Side-chain changes in a minibinder against an Ignicoccus PadR family regulator

The target, a PadR family transcriptional regulator from Ignicoccus or one domain of it: MRKLLEVKVKLGANEYKLNPLSLYILKSLAEKPKNGYDILKEIRKLTDGRWVPPKSTIYPTLKKMVQQGLLNVDEHGLYTITEEGRKLLNKIIESKEELEILKENVRLIEKLIESVASEGDGSST

The starting design, a 65-residue minibinder: SDEEFERRFAEAIERLKRALREILRLRRAGEISEEEFAELMDDWLDRAAEVIEAVYEHERRRAAQ

Predicted complex (target, then binder):
Amino acid sequence: MRKLLEVKVKLGANEYKLNPLSLYILKSLAEKPKNGYDILKEIRKLTDGRWVPPKSTIYPTLKKMVQQGLLNVDEHGLYTITEEGRKLLNKIIESKEELEILKENVRLIEKLIESVASEGDGSST
Amino acid sequence: SDEEFERRFAEAIERLKRALREILRLRRAGEISEEEFAELMDDWLDRAAEVIEAVYEHERRRAAQ
Repeated sequence: MRKLLEVKVKLGANEYKLNPLSLYILKSLAEKPKNGYDILKEIRKLTDGRWVPPKSTIYPTLKKMVQQGLLNVDEHGLYTITEEGRKLLNKIIESKEELEILKENVRLIEKLIESVASEGDGSST
Repeated sequence: SDEEFERRFAEAIERLKRALREILRLRRAGEISEEEFAELMDDWLDRAAEVIEAVYEHERRRAAQ
């Protein structure tokens, strides 16, 4: 049940369900082609290690996005965003209301994690 | 019953916090691998999203009355 962390976007006759990982993958690959390990390193650095998707999540996610026509992958595991993927990313950026709802839900979860980290076994900060 | 919902919500939040404390303890103690930690956190995130969804469903029902 991750529907609150998903954005549904229609692009032509297709409907896509995107979670924070899928959205980040689109944004990251719109900048340049990368392999799955590069994307994991980026997420680890961006979150300061607080959240790193397991391999059992990211690689099936990448595979699904290729099957949906949002990404291509070569024989070396290098992913590139497709024209359809770029159109979808642009549509999401235009959907400010849905994106803000997703950001708020992520923020609520982040606050919960921080609460536990600060009260029990975390630093005094 | 808004008061009853709020009590159940607080209980769900405390269960989430307790589960997260245990996950963090296991990682710090070296009792789980980094991949096992990532899997436990992914499962925890699913449950946290369910609790938040229950809040939005409750709010939706009130707005429809």

The binder's first helix lies against a hydrophobic helical face of the target formed by Leu112, Ile113 and Val116. Its second helix runs from the target loop carrying Trp51 and Pro54 to Arg2, Leu4, Leu5 and Asn105. All structures and binding changes described here are computational predictions rather than observations. Mutations always refer to the binder.

1. With R28Y/W44V, the binder is predicted to hold the target far less firmly. The variant has no reliable pose. Arg28 only grazes the target's Asp121, whereas Trp44 covers Leu112 and Ile113, so losing the large indole is the likelier cause, although neither mutation is tested alone.

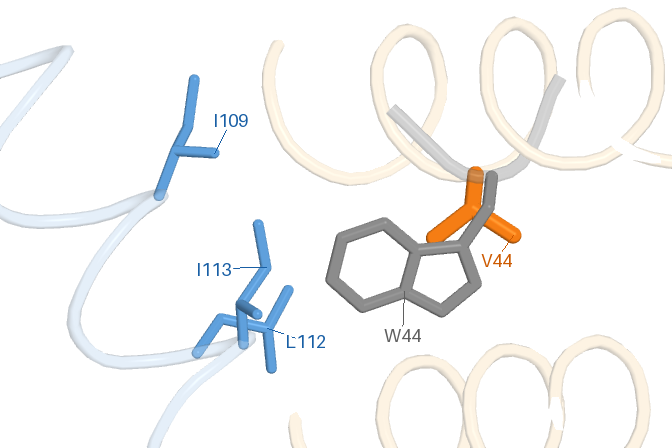
W44V beside target Ile109, Leu112 and Ile113, with the old side chain gray, the new one orange and target residues blue. Dashes in these pictures mark polar contacts in a single prediction; the description keeps to bonds found in a majority of the models.

2. R21N/Y56Q is computed to fall far short of the current lead, still the starting design. No convincing complex forms. Arg21 touches the target's Val116 and pairs with Glu119, while Tyr56 rests on Leu4 and hydrogen-bonds to Asn105. The smaller amides offer neither charge nor ring.

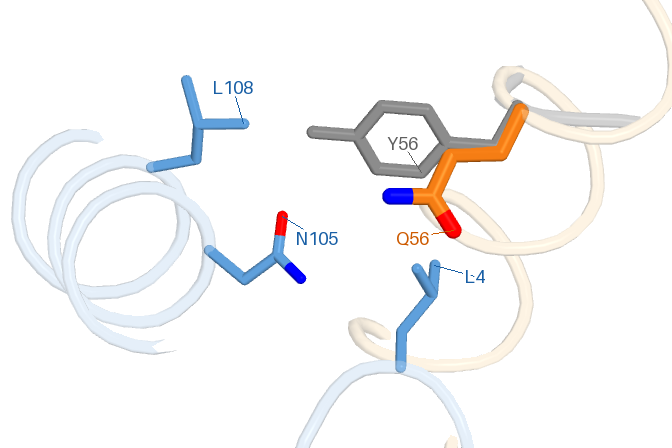
Y56Q, overlaid on the earlier pose, with target Leu4, Asn105 and Leu108.

3. In predicted binding, E39M makes the binder inferior to the current lead. Glu39 lies against the target's Pro54, which methionine scarcely reaches. Added hydrophobicity seems of little use when the side chain does not settle on the target.

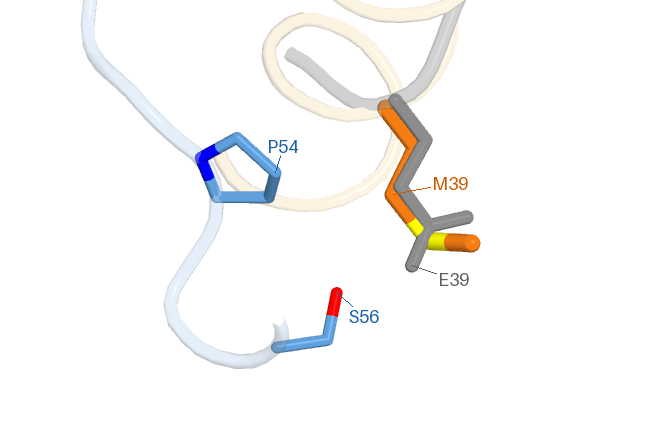
E39M with target Pro54 and Ser56.

4. The modelled effect of A49S/Y56R is a sharp reduction in binding. Serine brings a hydroxyl to where Ala49 meets the target's Leu5, and arginine replaces the ring on Leu4 with a charge. Either could disturb this nonpolar patch, and the binder's placement becomes uncertain.

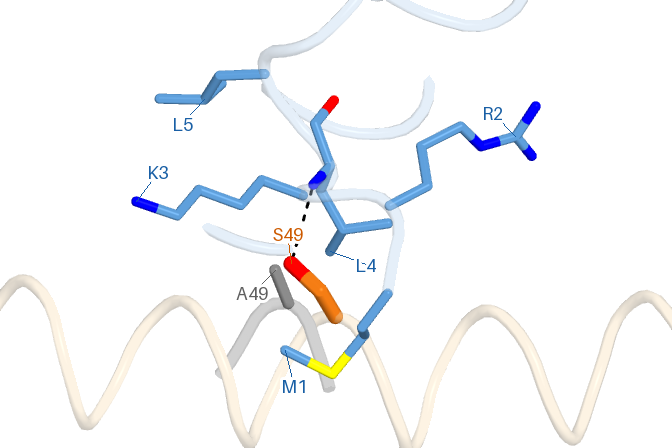
A49S with target residues Met1 to Leu5.

5. L45I/A49V makes the predicted interaction stronger. Ile45 retains the contact with the target's Trp51 and adds Arg2, while Val49 reaches Arg2 and Leu4 as well as Leu5. Elsewhere, binder Asp42 gains a backbone hydrogen bond to Arg2, and Ile52 meets Leu108. The branched pair probably fills this region more completely, and both mutations enter the current lead.

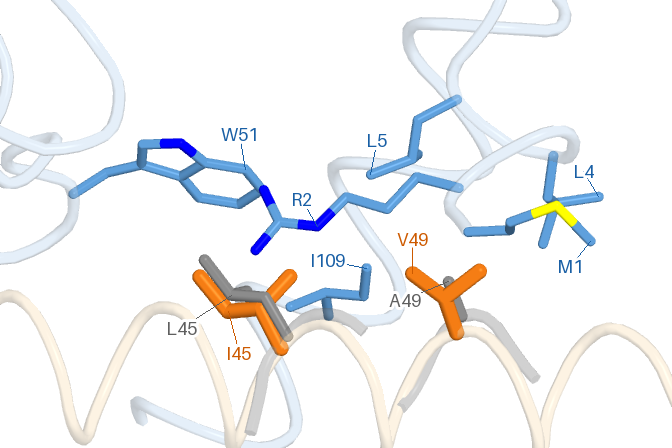
L45I/A49V with target Arg2, Leu4, Leu5, Trp51 and Ile109.

6. With I13E/Y56R, the binder is expected to grip the target much more loosely. No dependable pose emerges. Glutamate puts a charge where Ile13 touches the target's Leu112, and Tyr56 is again taken from Leu4 and Asn105, so either mutation could be responsible.

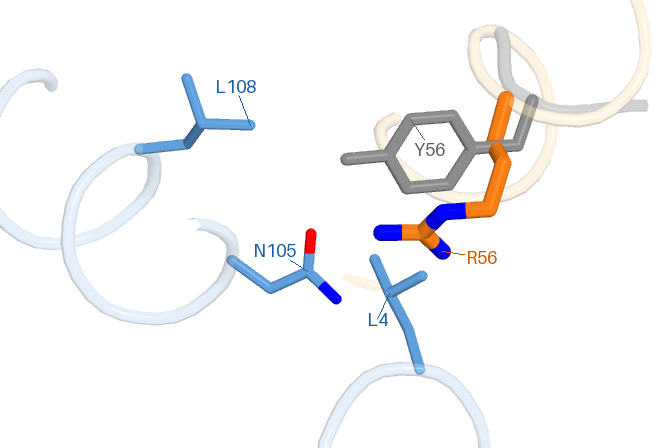
Y56R, overlaid on the earlier pose, with target Leu4, Asn105 and Leu108.

7. E53Y/Y56N substantially underperforms the current lead in the prediction. Glu53 lies on the target's Leu4 and hydrogen-bonds to its backbone. A new ring at 53 apparently cannot make up for removing both that glutamate and the ring at 56, and the complex is left ill defined.

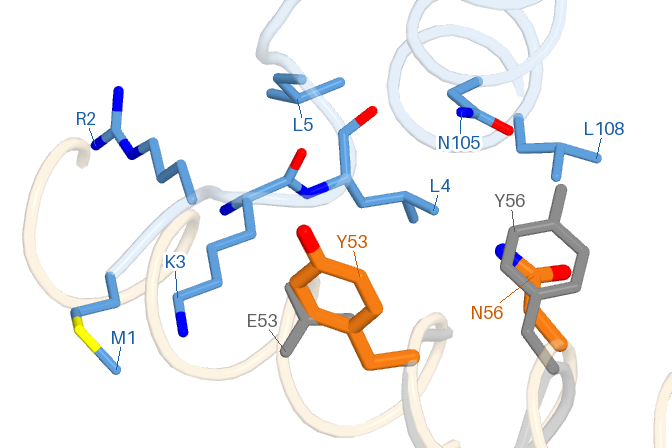
E53Y/Y56N, overlaid on the earlier pose, with target Met1 to Leu5, Asn105 and Leu108.

8. A38Y leaves the binder inferior to the current lead in computed affinity. Tyrosine extends alanine's contact with the target's Pro54 to Pro53, but binder Glu39 and Asp42 both lose Pro54, and Glu39 also loses a hydrogen bond to Ser56. The ring probably props the helix away from the loop.

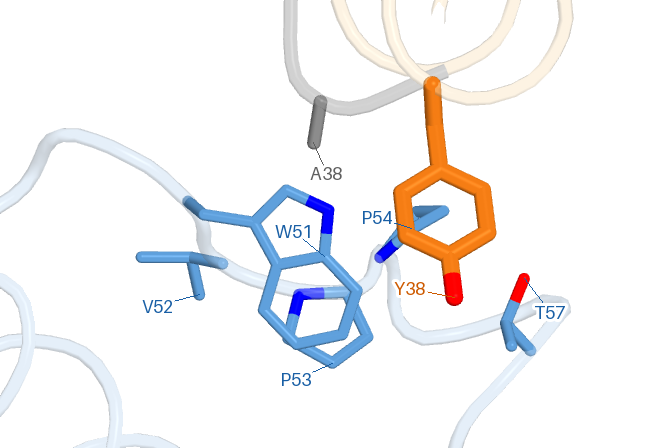
A38Y with target Trp51 to Pro54 and Thr57.

9. What E34K/E35L/F37I/E53R does to predicted binding is reduce it greatly. The mutations remove Glu34's salt bridge with the target's Arg44, Glu35's hydrogen bond to the Lys55 backbone and the acid beside Leu4, while Phe37 only brushes Gly49. Losing three acids may suit this lysine- and arginine-bearing surface poorly, but there is no trustworthy pose to show it.

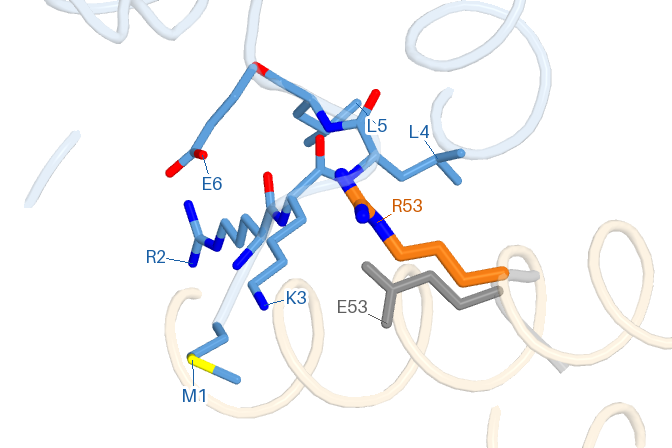
E53R, overlaid on the earlier pose, with target residues Met1 to Glu6.

10. F37Y strengthens the modelled interaction relative to the current lead. Where phenylalanine merely skims the target's Gly49, tyrosine lies against Arg50 and hydrogen-bonds to its backbone. Binder Arg27 also gains a hydrogen bond to the Gly49 backbone. One added hydroxyl appears to anchor the ring to exposed main chain in the loop, and the mutation is kept.

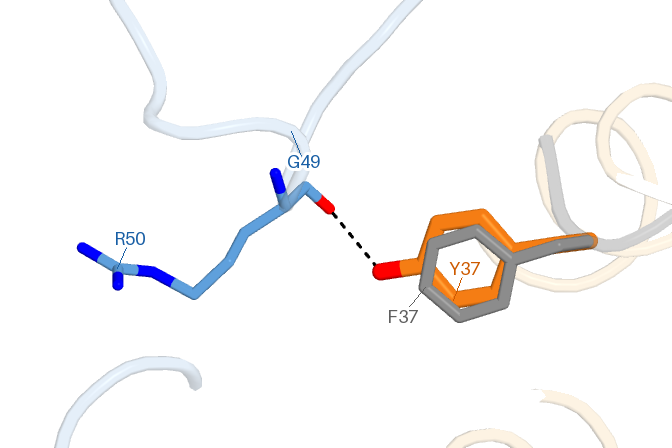
F37Y with target Gly49 and Arg50.

11. With I13V/L24F/E39N/D42E, the binder is predicted to hold the target more firmly. Phe24 presents a broader surface to the target's Val116 and Ala117, Asn39 stays on Pro54, and Val13 just reaches Leu112. Glu42 also keeps Pro54, exchanging aspartate's bonds to Arg2 for a hydrogen bond to Thr57. Binder Met41 gains Ile113, while Ile45 loses Arg2. Credit cannot be divided among the four, and all are carried forward.

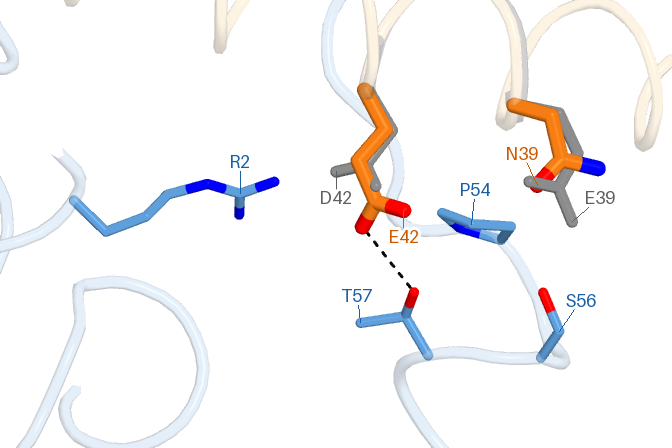
E39N/D42E with target Arg2, Pro54, Ser56 and Thr57.

12. F24I performs far below the current lead in computed binding. Isoleucine keeps the target's Ala117 but loses Val116. Since leucine and phenylalanine each touch both residues, branching close to the backbone may leave isoleucine the wrong shape to span them.

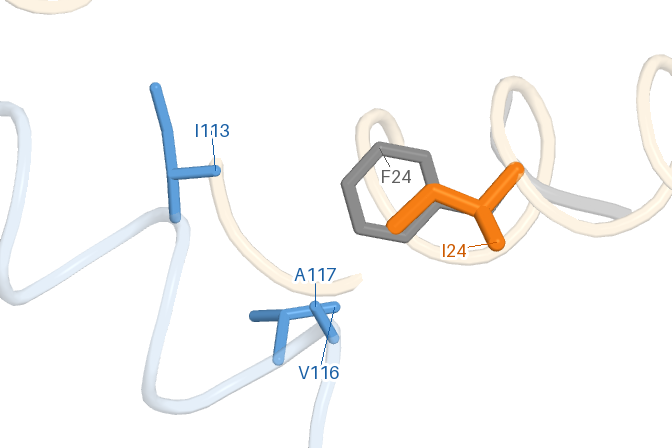
F24I with target Ile113, Val116 and Ala117.

13. In expected affinity, L20M/R28N/D46N/E53L makes the binder greatly inferior to the current lead. Arg28 has no stable contact to lose, but Leu20 sits on the target's Ile113 and Val116, Asp46 pairs with Arg2, and Glu53 touches Leu4. Neutral asparagine cannot preserve the salt bridge, though without a credible pose its share of the loss is unknown.

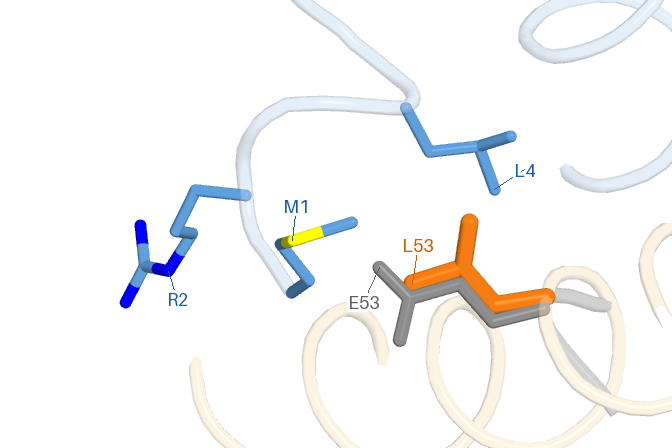
E53L, overlaid on the earlier pose, with target Met1, Arg2 and Leu4.

14. The computed effect of R21Y/A38V/N39F/I52V is a steep drop in binding. The variant gives up the charge facing the target's Glu119, adds bulk at two positions beside Pro54, and shortens the side chain nested among Leu4, Leu108 and Ile109. Any of these might explain why it finds no clear placement.

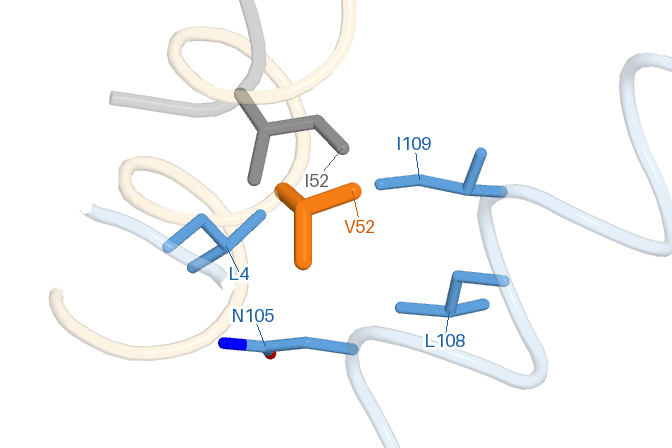
I52V with target Leu4, Asn105, Leu108 and Ile109.

15. F24Y/A38I makes the predicted interaction much weaker. Tyr24 still touches the target's Val116 and Ala117, and Ile38 still touches Pro54. However, binder Lys17 loses Leu112, Arg27 loses Gly49 and Glu35 loses Pro54. Crowding at 38 would agree with A38Y, but the new hydroxyl at 24 may also contribute.

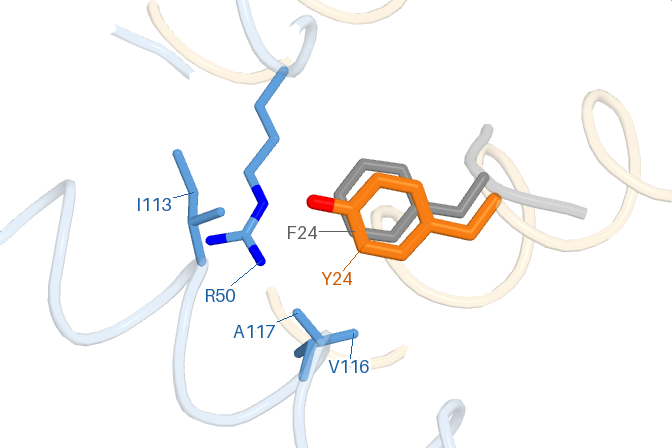
F24Y with target Arg50, Ile113, Val116 and Ala117.

16. With L20T, the modelled binder holds the target far less firmly. Threonine retains the target's Val116 but no longer reaches Ile113. Binder Trp44 gains Ile109, yet Ile45 loses it and Lys17 loses Leu112. A short, polar side chain probably leaves this hydrophobic face underfilled.

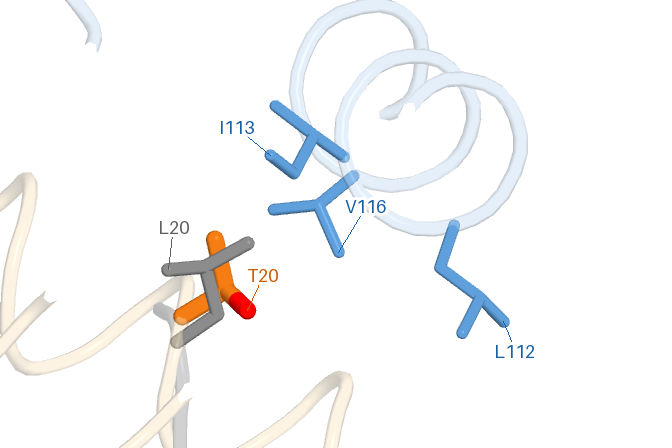
L20T with target Leu112, Ile113 and Val116.

The best design is variant 11, which carries I13V/L24F/F37Y/E39N/D42E/L45I/A49V. It is predicted to bind far better than the starting design, through a confidently modelled interface.

Its sequence is: SDEEFERRFAEAVERLKRALREIFRLRRAGEISEEEYANLMEDWIDRAVEVIEAVYEHERRRAAQ

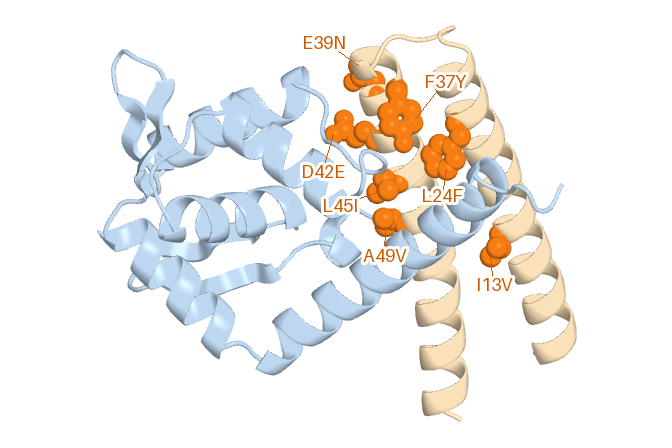
The final complex, with the target pale blue, the binder pale orange and side chains that differ from the start as orange spheres.

The predictions favor broad hydrophobic cover of the target's helical face from Leu112 to Ala117, supplied by binder Leu16, Leu20, Phe24, Met41 and Trp44. The evidence is clearest at 20 and 24, where threonine and isoleucine, respectively, are each very costly alone. Around the target's Leu4, Leu5, Trp51 and Ile109, they favor branched aliphatic side chains at binder positions 45, 49 and 52, with Tyr56 beside them. Every variant lacking Tyr56 or Glu53 fares badly, though always alongside other mutations.

At the target loop, the predictions favor a small residue at binder position 38 and polar partners around it: Tyr37 and Arg27 for the backbone of Arg50 and Gly49, Glu35 for that of Lys55, and Glu42 for Thr57. The best design also keeps salt bridges from Arg21 to the target's Glu119 and from Asp46 to Arg2, neither tested in isolation. The changes to avoid are added bulk against Pro54, smaller or more polar side chains on the hydrophobic patches, and removal of several charged partners at once.